# Editing an antibody Fv against the UPF0102 protein Amico_1525

The target is Amico_1525 from Aminobacterium, or possibly one domain of it.

Target sequence: MDHVALGRWGEETASAFLQKKGWRIIERNVSFPRGELDIVAMDKKELVIVEVRTRSVGRIMPPEESVGPVKIRRLIRTGFLYIDQVQWSGIWRIDLVGITCHNNMSSYTVKHYSDITNGMMLS

Starting Fv: VH: QVQLVQSGAEVKKPGSSVKVSCKASGYTDSRKAIHWVRQAPGQGLEWIGWIIPLSGSTEYNEKFKGKATITADESTNTAYMELSSLRSEDTAVYYCAREDDDFALGYWGQGTLVTVSS VL: DIQMTQSPSTLSASVGDRVTITCRSSQSILKIEGKYLLEWYQQKPGKAPKLLIYKASTLQSGVPARFSGSGSGTEFTLTISSLQPDDFATYYCFQDNFVTATFGQGTKVEVK

Computed backbone of the complex, before any changes:
């Protein structure tokens, strides 16, 4: 499976996962000249920008380990651009959803990391 | 196409409670929020709260916290709103409405008149 | 807690008149995909509200072209270009920022 198809499946899977948690999906694949946001959703009163990372099992490091300090800083910058664009004045954060795909998507695992600017920034 | 059918009018005494139902039919989607809206006689529309039937997640207008309880049964495509400790000021028509793909309230129930009198 | 204030509260008009109703919010309206999440609803006595306009300016299917919406930020307008007998009703603006939602107090458009 090519990387584009896996990425699209991963975003659909992440979206469904978040909806099951009671989140409202607001936008997907929001583009800026120097960055993109995968999913924007509401968790109760908080606006959450969700980075989605998808990997096939047995190939490389877990999806969450692919998000380093440089990428987190880019997400924060792009996040501020988005917040200004939509004129959001409330609480917001950045989360990570990591998906590990098994057996041609017949099974998969999902790990959700809240507020990655605090916990995952230095990994 | 979605249609919302609400339960019939109710006459209640002060201090009692009432539970209004809102059954969705057609192309239902348990991921879409169901809103409850109040209209007292001669007054405007007031938003009460919403529920997402898939998860049971709710939010309420602060004014109605402790007064209204919104629930849903996904298996029957039915949302409910219970009003407790009824007072004469709770006399109103209560509407349910369902979000469309643009987050607008595109589908409305016919309304349920709740009358609170002795 | 966003407050929505409509003006005027009551408007007397004749068939053929241009009618303008203003809605002002206490905070900027949420903007999704470049569009303000602001709606206009029409309600006639004894009937449920009916969606007229969503995303501030997009006409709902089946709504006559004489209705239009405009505005940005905190101020929005519903316009009826040439009032028809069917348009005598009460109009409400509405916002939903996914936390709370608010109706304006309504504008009754009645026969002059």

The site spans helical residues (Gln19, Lys20, Tyr82, Gln85, Val86), strand residues (Arg24 to Glu27, Met42) and loop residues (Gly22, Lys44, Lys45, Gln87 to Ser89). Binder residues always carry a VH or VL label, and unlabelled residues are the target's. Numbering is sequential along each chain.

At the start, Arg24 lies against VH Trp50, VH Ile52 and VL Phe98, and forms salt bridges with VH Glu99 and VL Asp96. CDR-H2 also reaches Gln19 to Gly22, while CDR-L1 covers Ile26, Glu27 and Val86 to Trp88.

All structures and binding outcomes here are computed, and none has been tested by experiment. Each variant is compared with the parent sequence, meaning the best design so far.

## 1. VH Leu54→Ile and VH Ser55→Arg

This variant ranks far lower than the parent sequence. In CDR-H2, VH Leu54 rests against Gln19 and Lys20, while VH Ser55 grazes Gln19 to Gly22. The edited Fv has no reliable pose. Arginine might be repelled by Lys20 and Lys21, but the two edits cannot be judged separately.

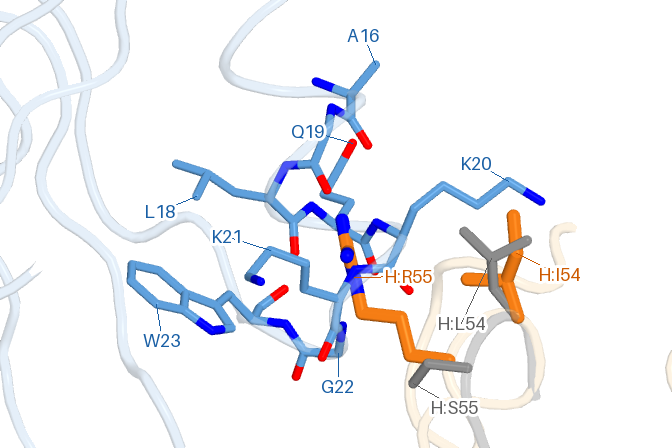
VH Leu54→Ile and VH Ser55→Arg near Gln19 to Gly22, overlaid on the parent pose, with old side chains gray, new ones orange and target residues blue. The close-ups each come from a single predicted structure, whose polar contacts are dashed; the text goes by what most predictions agree on, which may be fewer bonds.

## 2. VL Phe98→Leu

The edit is predicted to weaken binding greatly. VL Phe98, in CDR-L3, nestles against Arg24, Ile26 and Met42, and with leucine the complex cannot be placed with confidence. Leucine is still hydrophobic, so the size and flat face of the ring probably matter.

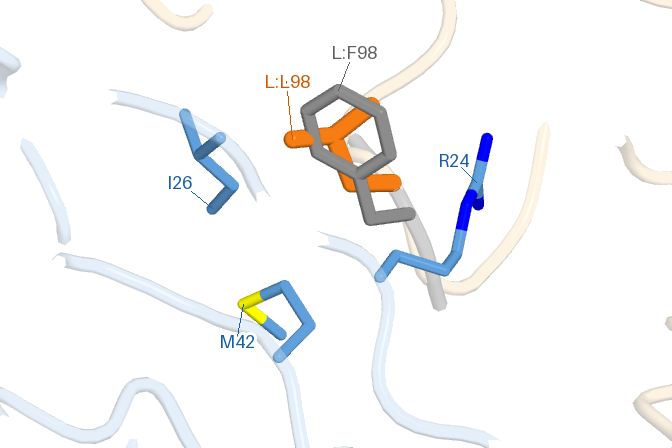
VL Phe98→Leu beside Arg24, Ile26 and Met42.

## 3. VH Thr58→Tyr and VL Val99→Asp

Together these edits rank much lower. VH Thr58 in CDR-H2 only brushes Lys44, and VL Val99 in CDR-L3 leans on Lys45. Aspartate might seem a natural partner for lysine, yet no dependable pose emerges, and either edit could be responsible.

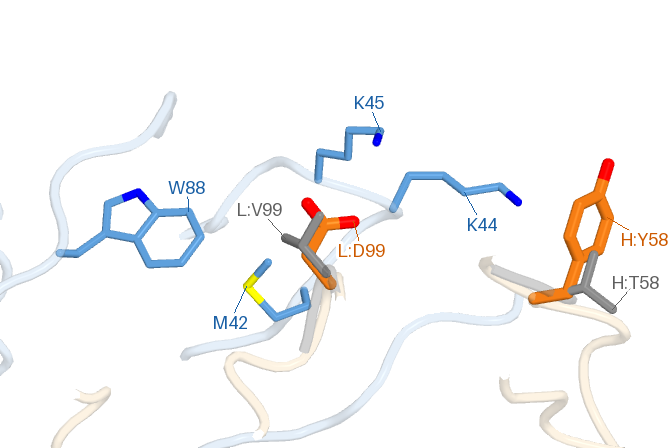
VH Thr58→Tyr and VL Val99→Asp on the parent pose, with Met42, Lys44, Lys45 and Trp88.

## 4. VL Asn97→Val

Predicted binding weakens sharply. VL Asn97 makes only glancing contact with Met42 and Trp88, and the variant's pose is uncertain. Such light contacts do not explain the loss, although asparagine may help shape CDR-L3.

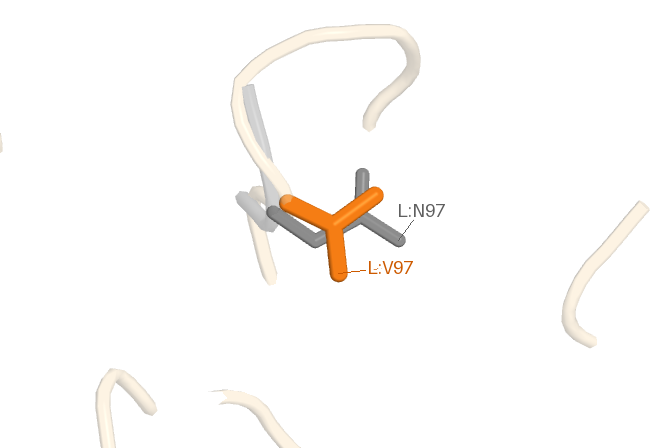
VL Asn97→Val, with no target residue near enough to draw.

## 5. VL Ile32→Met and VL Phe98→Thr

The pair ranks far lower. VL Ile32 in CDR-L1 lies against Ile26 and Glu27, and VL Phe98 covers the neighboring patch. The variant yields no trustworthy pose. Losing the ring could be enough, as variant 2 suggests, so the effect of methionine remains unknown.

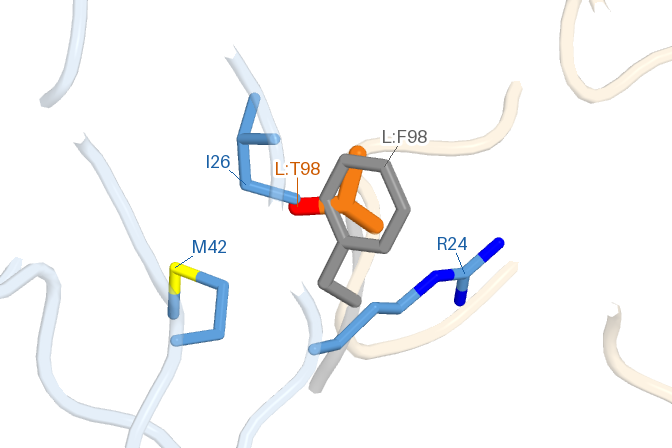
VL Phe98→Thr with Arg24, Ile26 and Met42.

## 6. VH Ser55→Trp

Tryptophan is predicted to weaken binding substantially. Serine skims the end of the target helix, from Gln19 to Gly22, whereas the variant cannot be positioned reliably. This spot may suit a small, polar side chain better than a bulky ring.

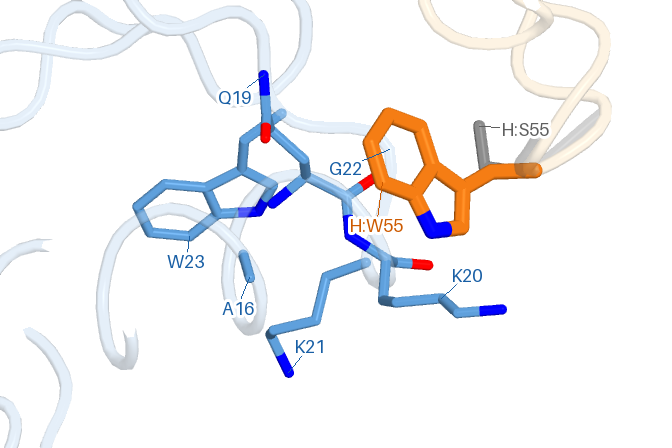
VH Ser55→Trp laid onto the parent pose, near Gln19 to Trp23.

## 7. VH Ser55→Ala

This variant also ranks lower, though by less than with tryptophan. Serine's light contact again gives way to an uncertain pose. Alanine adds no bulk, so crowding cannot be the whole story. The hydroxyl may support the loop or keep this edge hydrated.

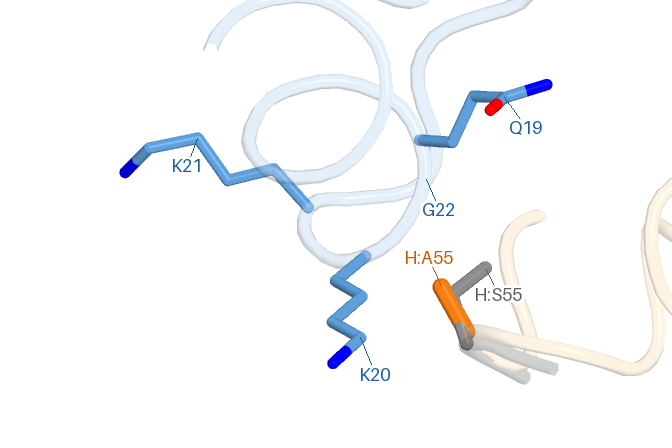
VH Ser55→Ala beside Gln19, Lys20, Lys21 and Gly22.

## 8. VL Phe98→Glu

Glutamate is predicted to weaken binding. An acid could in principle pair with Arg24, but no convincing pose results. Like leucine and threonine, it lacks the ring that seems to let phenylalanine span Arg24, Ile26 and Met42.

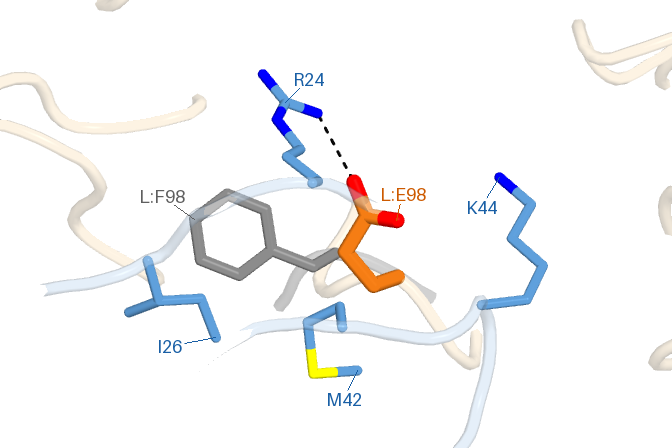
VL Phe98→Glu with Arg24, Ile26, Met42 and Lys44.

## 9. VH Ala33→Pro

The edit is predicted to strengthen binding. VH Ala33 in CDR-H1 has no consistent contact with the target, whereas proline presses against Arg24. Elsewhere, VL Val99 gains contact with Trp88. Proline plausibly fills space around the arginine and may also stiffen the loop. This variant becomes the parent sequence.

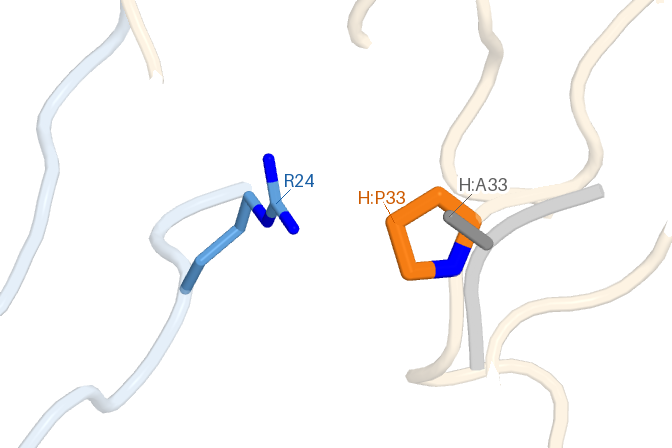
VH Ala33→Pro next to Arg24.

## 10. VL Lys31→Phe and VL Asp96→Asn

This combination ranks higher. In CDR-L1, VL Phe31 keeps the backbone-to-backbone hydrogen bond that lysine makes with Val86, and also settles against that residue. In CDR-L3, VL Asn96 gives up the salt bridge to Arg24 and only grazes it.

The added nonpolar contact may outweigh the lost charge pair, but neither edit is tested alone. Both are carried forward.

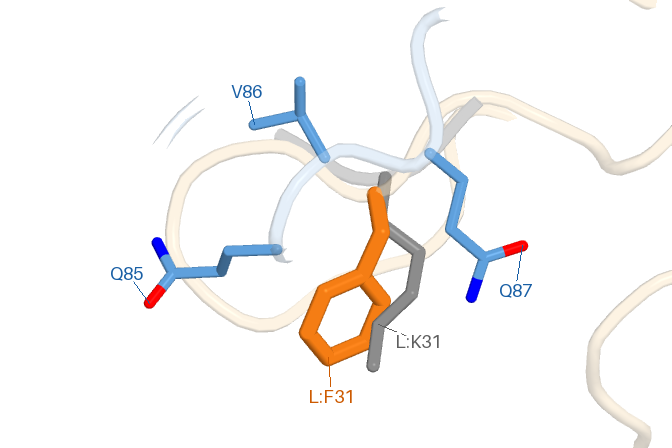
VL Lys31→Phe alongside Gln85, Val86 and Gln87.

## 11. VL Val99→Thr

The variant ranks lower than the parent sequence. Both valine and threonine lie against Lys45, so the contacts do not show why. Threonine swaps a methyl for a hydroxyl, which may be a poorer match for the hydrocarbon stem of lysine.

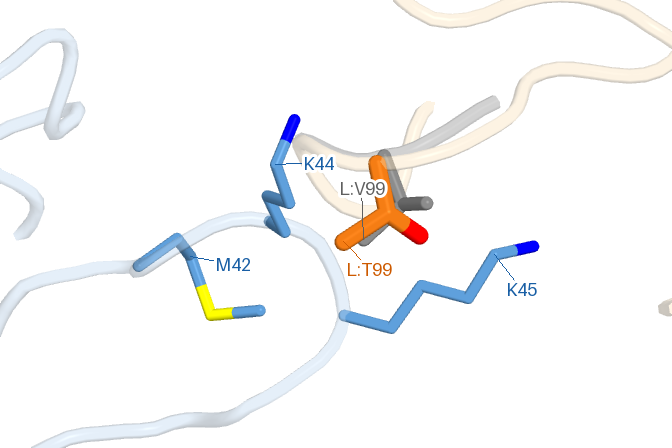
VL Val99→Thr with Met42, Lys44 and Lys45.

## 12. VL Glu33→Lys

Reversing this charge is predicted to strengthen binding. VL Glu33 in CDR-L1 sits against Glu27, putting two negative charges together. Lysine keeps the contact, and VH Phe103 in CDR-H3 now reaches Ile26. No salt bridge appears with Glu27, so relief of repulsion is the likelier explanation. The edit joins the parent sequence.

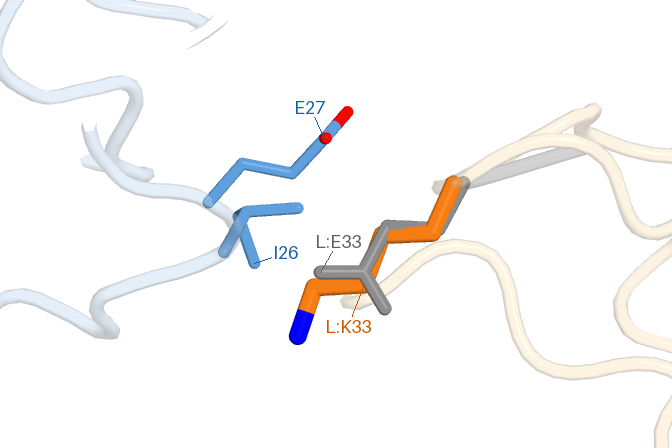
VL Glu33→Lys near Ile26 and Glu27.

## 13. VH Leu54→Tyr and VH Glu99→Gly

These edits rank far lower. VH Tyr54 extends leucine's contact with Gln19 to include Lys20, but VH Gly99 in CDR-H3 loses the salt bridge to Arg24. VL Phe98 gains a backbone hydrogen bond to Arg24 while leaving Met42, and VH Phe103 leaves Ile26.

With VL Asp96 already replaced, Arg24 is left without an acidic partner. That is a plausible cause, though tyrosine may share the blame.

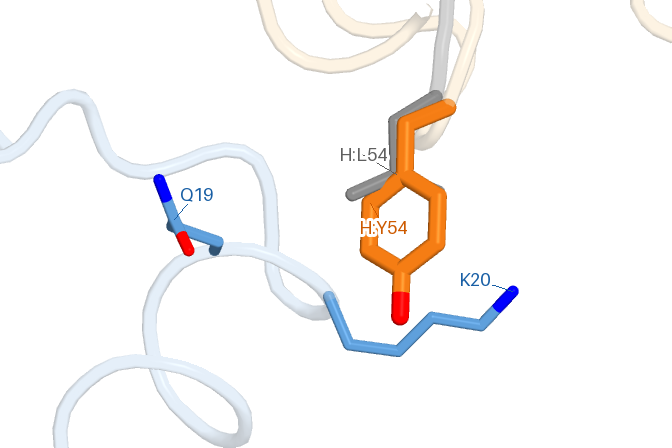
VH Leu54→Tyr beside Gln19 and Lys20.

## 14. VH Arg31→Ser

Predicted binding is essentially unchanged. VH Arg31 in CDR-H1 rests on Gln19, which the shorter serine scarcely reaches. This contact appears to contribute little, and the parent sequence keeps arginine.

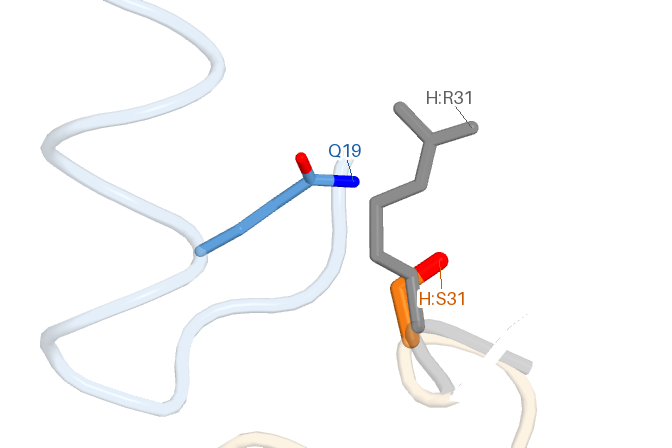
VH Arg31→Ser near Gln19.

## 15. VH Ser55→Ile

Isoleucine ranks lower. It sits against Gly22, where serine only brushes Gln19, Lys20 and Gly22. VH Arg31 gains a hydrogen bond to Gln19 and VH Glu59 a salt bridge to Lys45, but VH Trp50 loses Arg24 and VH Leu54 loses Gln19. The new polar contacts apparently do not repay the disturbed packing, and serine again seems the better fit.

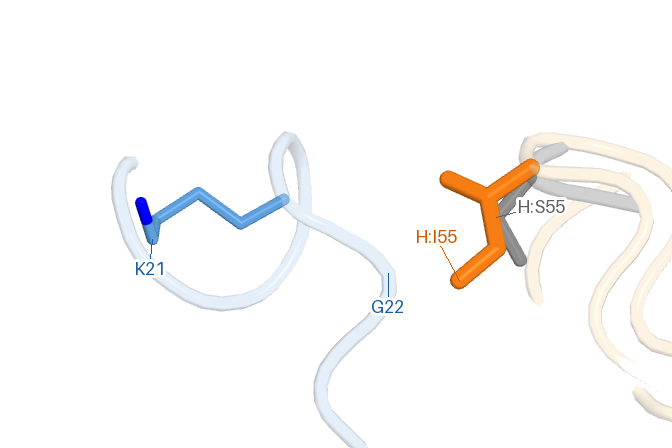
VH Ser55→Ile near Lys21 and Gly22, with the parent Fv laid onto the variant's pose.

## 16. VH Asp100→Met

The variant ranks about level with the parent sequence. Neither aspartate nor methionine engages the target consistently from this CDR-H3 position, which probably explains why such different side chains fare alike. The edit is not kept.

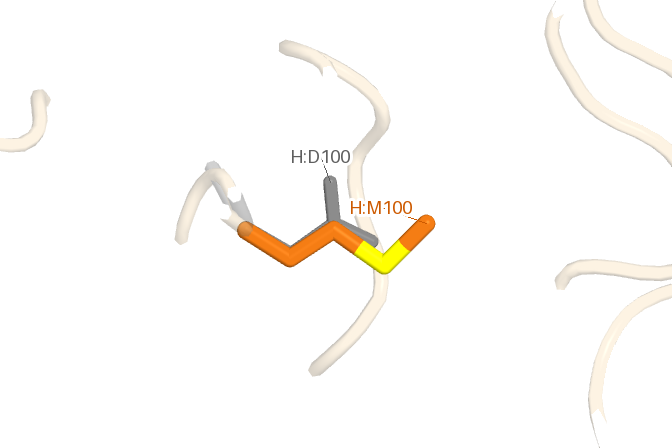
VH Asp100→Met, with no target residue within drawing range.

## 17. VL Asn97→Val

Repeated on the current parent sequence, this edit is again predicted to weaken binding greatly. Asparagine here only skims Trp88, and valine leaves the pose unresolved. The same result in two backgrounds hints at a structural role in CDR-L3, which the contacts cannot confirm.

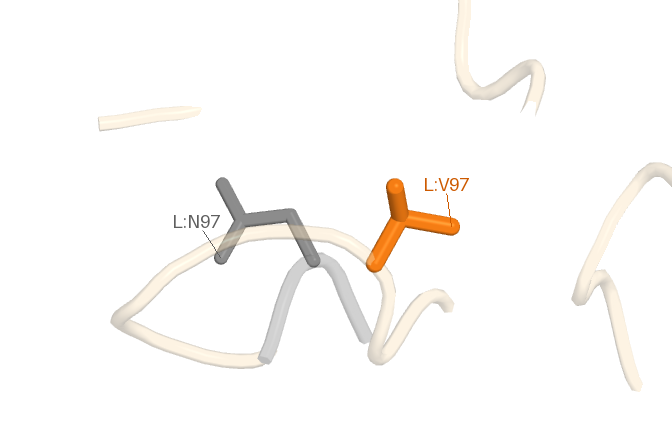
VL Asn97→Val overlaid on the parent pose, with no target residue close enough to show.

## The resulting design

The best design is variant 12, carrying VH Ala33→Pro, VL Lys31→Phe, VL Glu33→Lys and VL Asp96→Asn. It ranks far higher than the starting Fv, and its interface is predicted with confidence.

Final Fv: VH: QVQLVQSGAEVKKPGSSVKVSCKASGYTDSRKPIHWVRQAPGQGLEWIGWIIPLSGSTEYNEKFKGKATITADESTNTAYMELSSLRSEDTAVYYCAREDDDFALGYWGQGTLVTVSS VL: DIQMTQSPSTLSASVGDRVTITCRSSQSILFIKGKYLLEWYQQKPGKAPKLLIYKASTLQSGVPARFSGSGSGTEFTLTISSLQPDDFATYYCFQNNFVTATFGQGTKVEVK

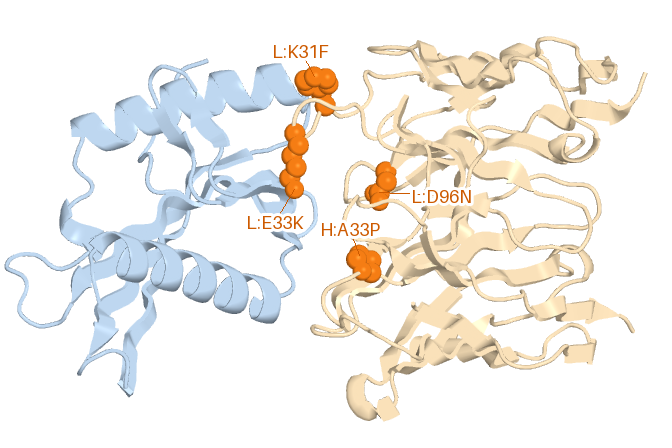
The whole final complex, with the target pale blue, the binder pale orange and the side chains that differ from the start as orange spheres.

## What this target wants from a binder

The predictions favor a snug enclosure around Arg24, built from VH Pro33, VH Trp50, VH Ile52 and VL Phe98, with VH Glu99 supplying an acidic partner. The ring of VL Phe98 also covers Ile26 and Met42, and every variant lacking it ranks lower.

In CDR-L1, they favor lysine over glutamate at VL position 33, facing Glu27. Nonpolar side chains at VL positions 30 to 32 line Ile26, Val86 and Trp88, with a backbone hydrogen bond from VL Phe31 to Val86. That phenylalanine is supported only in combination with VL Asn96. Against Lys45, valine is preferred to threonine at VL position 99.

The changes to avoid are removing the VL Phe98 ring, placing an acid beside Glu27 and, probably, leaving Arg24 without a salt bridge. VH Ser55 and VL Asn97 are also best kept as small polar residues, because every replacement tried ranks lower despite their slight contact with the target. VH positions 31 and 100 appear more forgiving.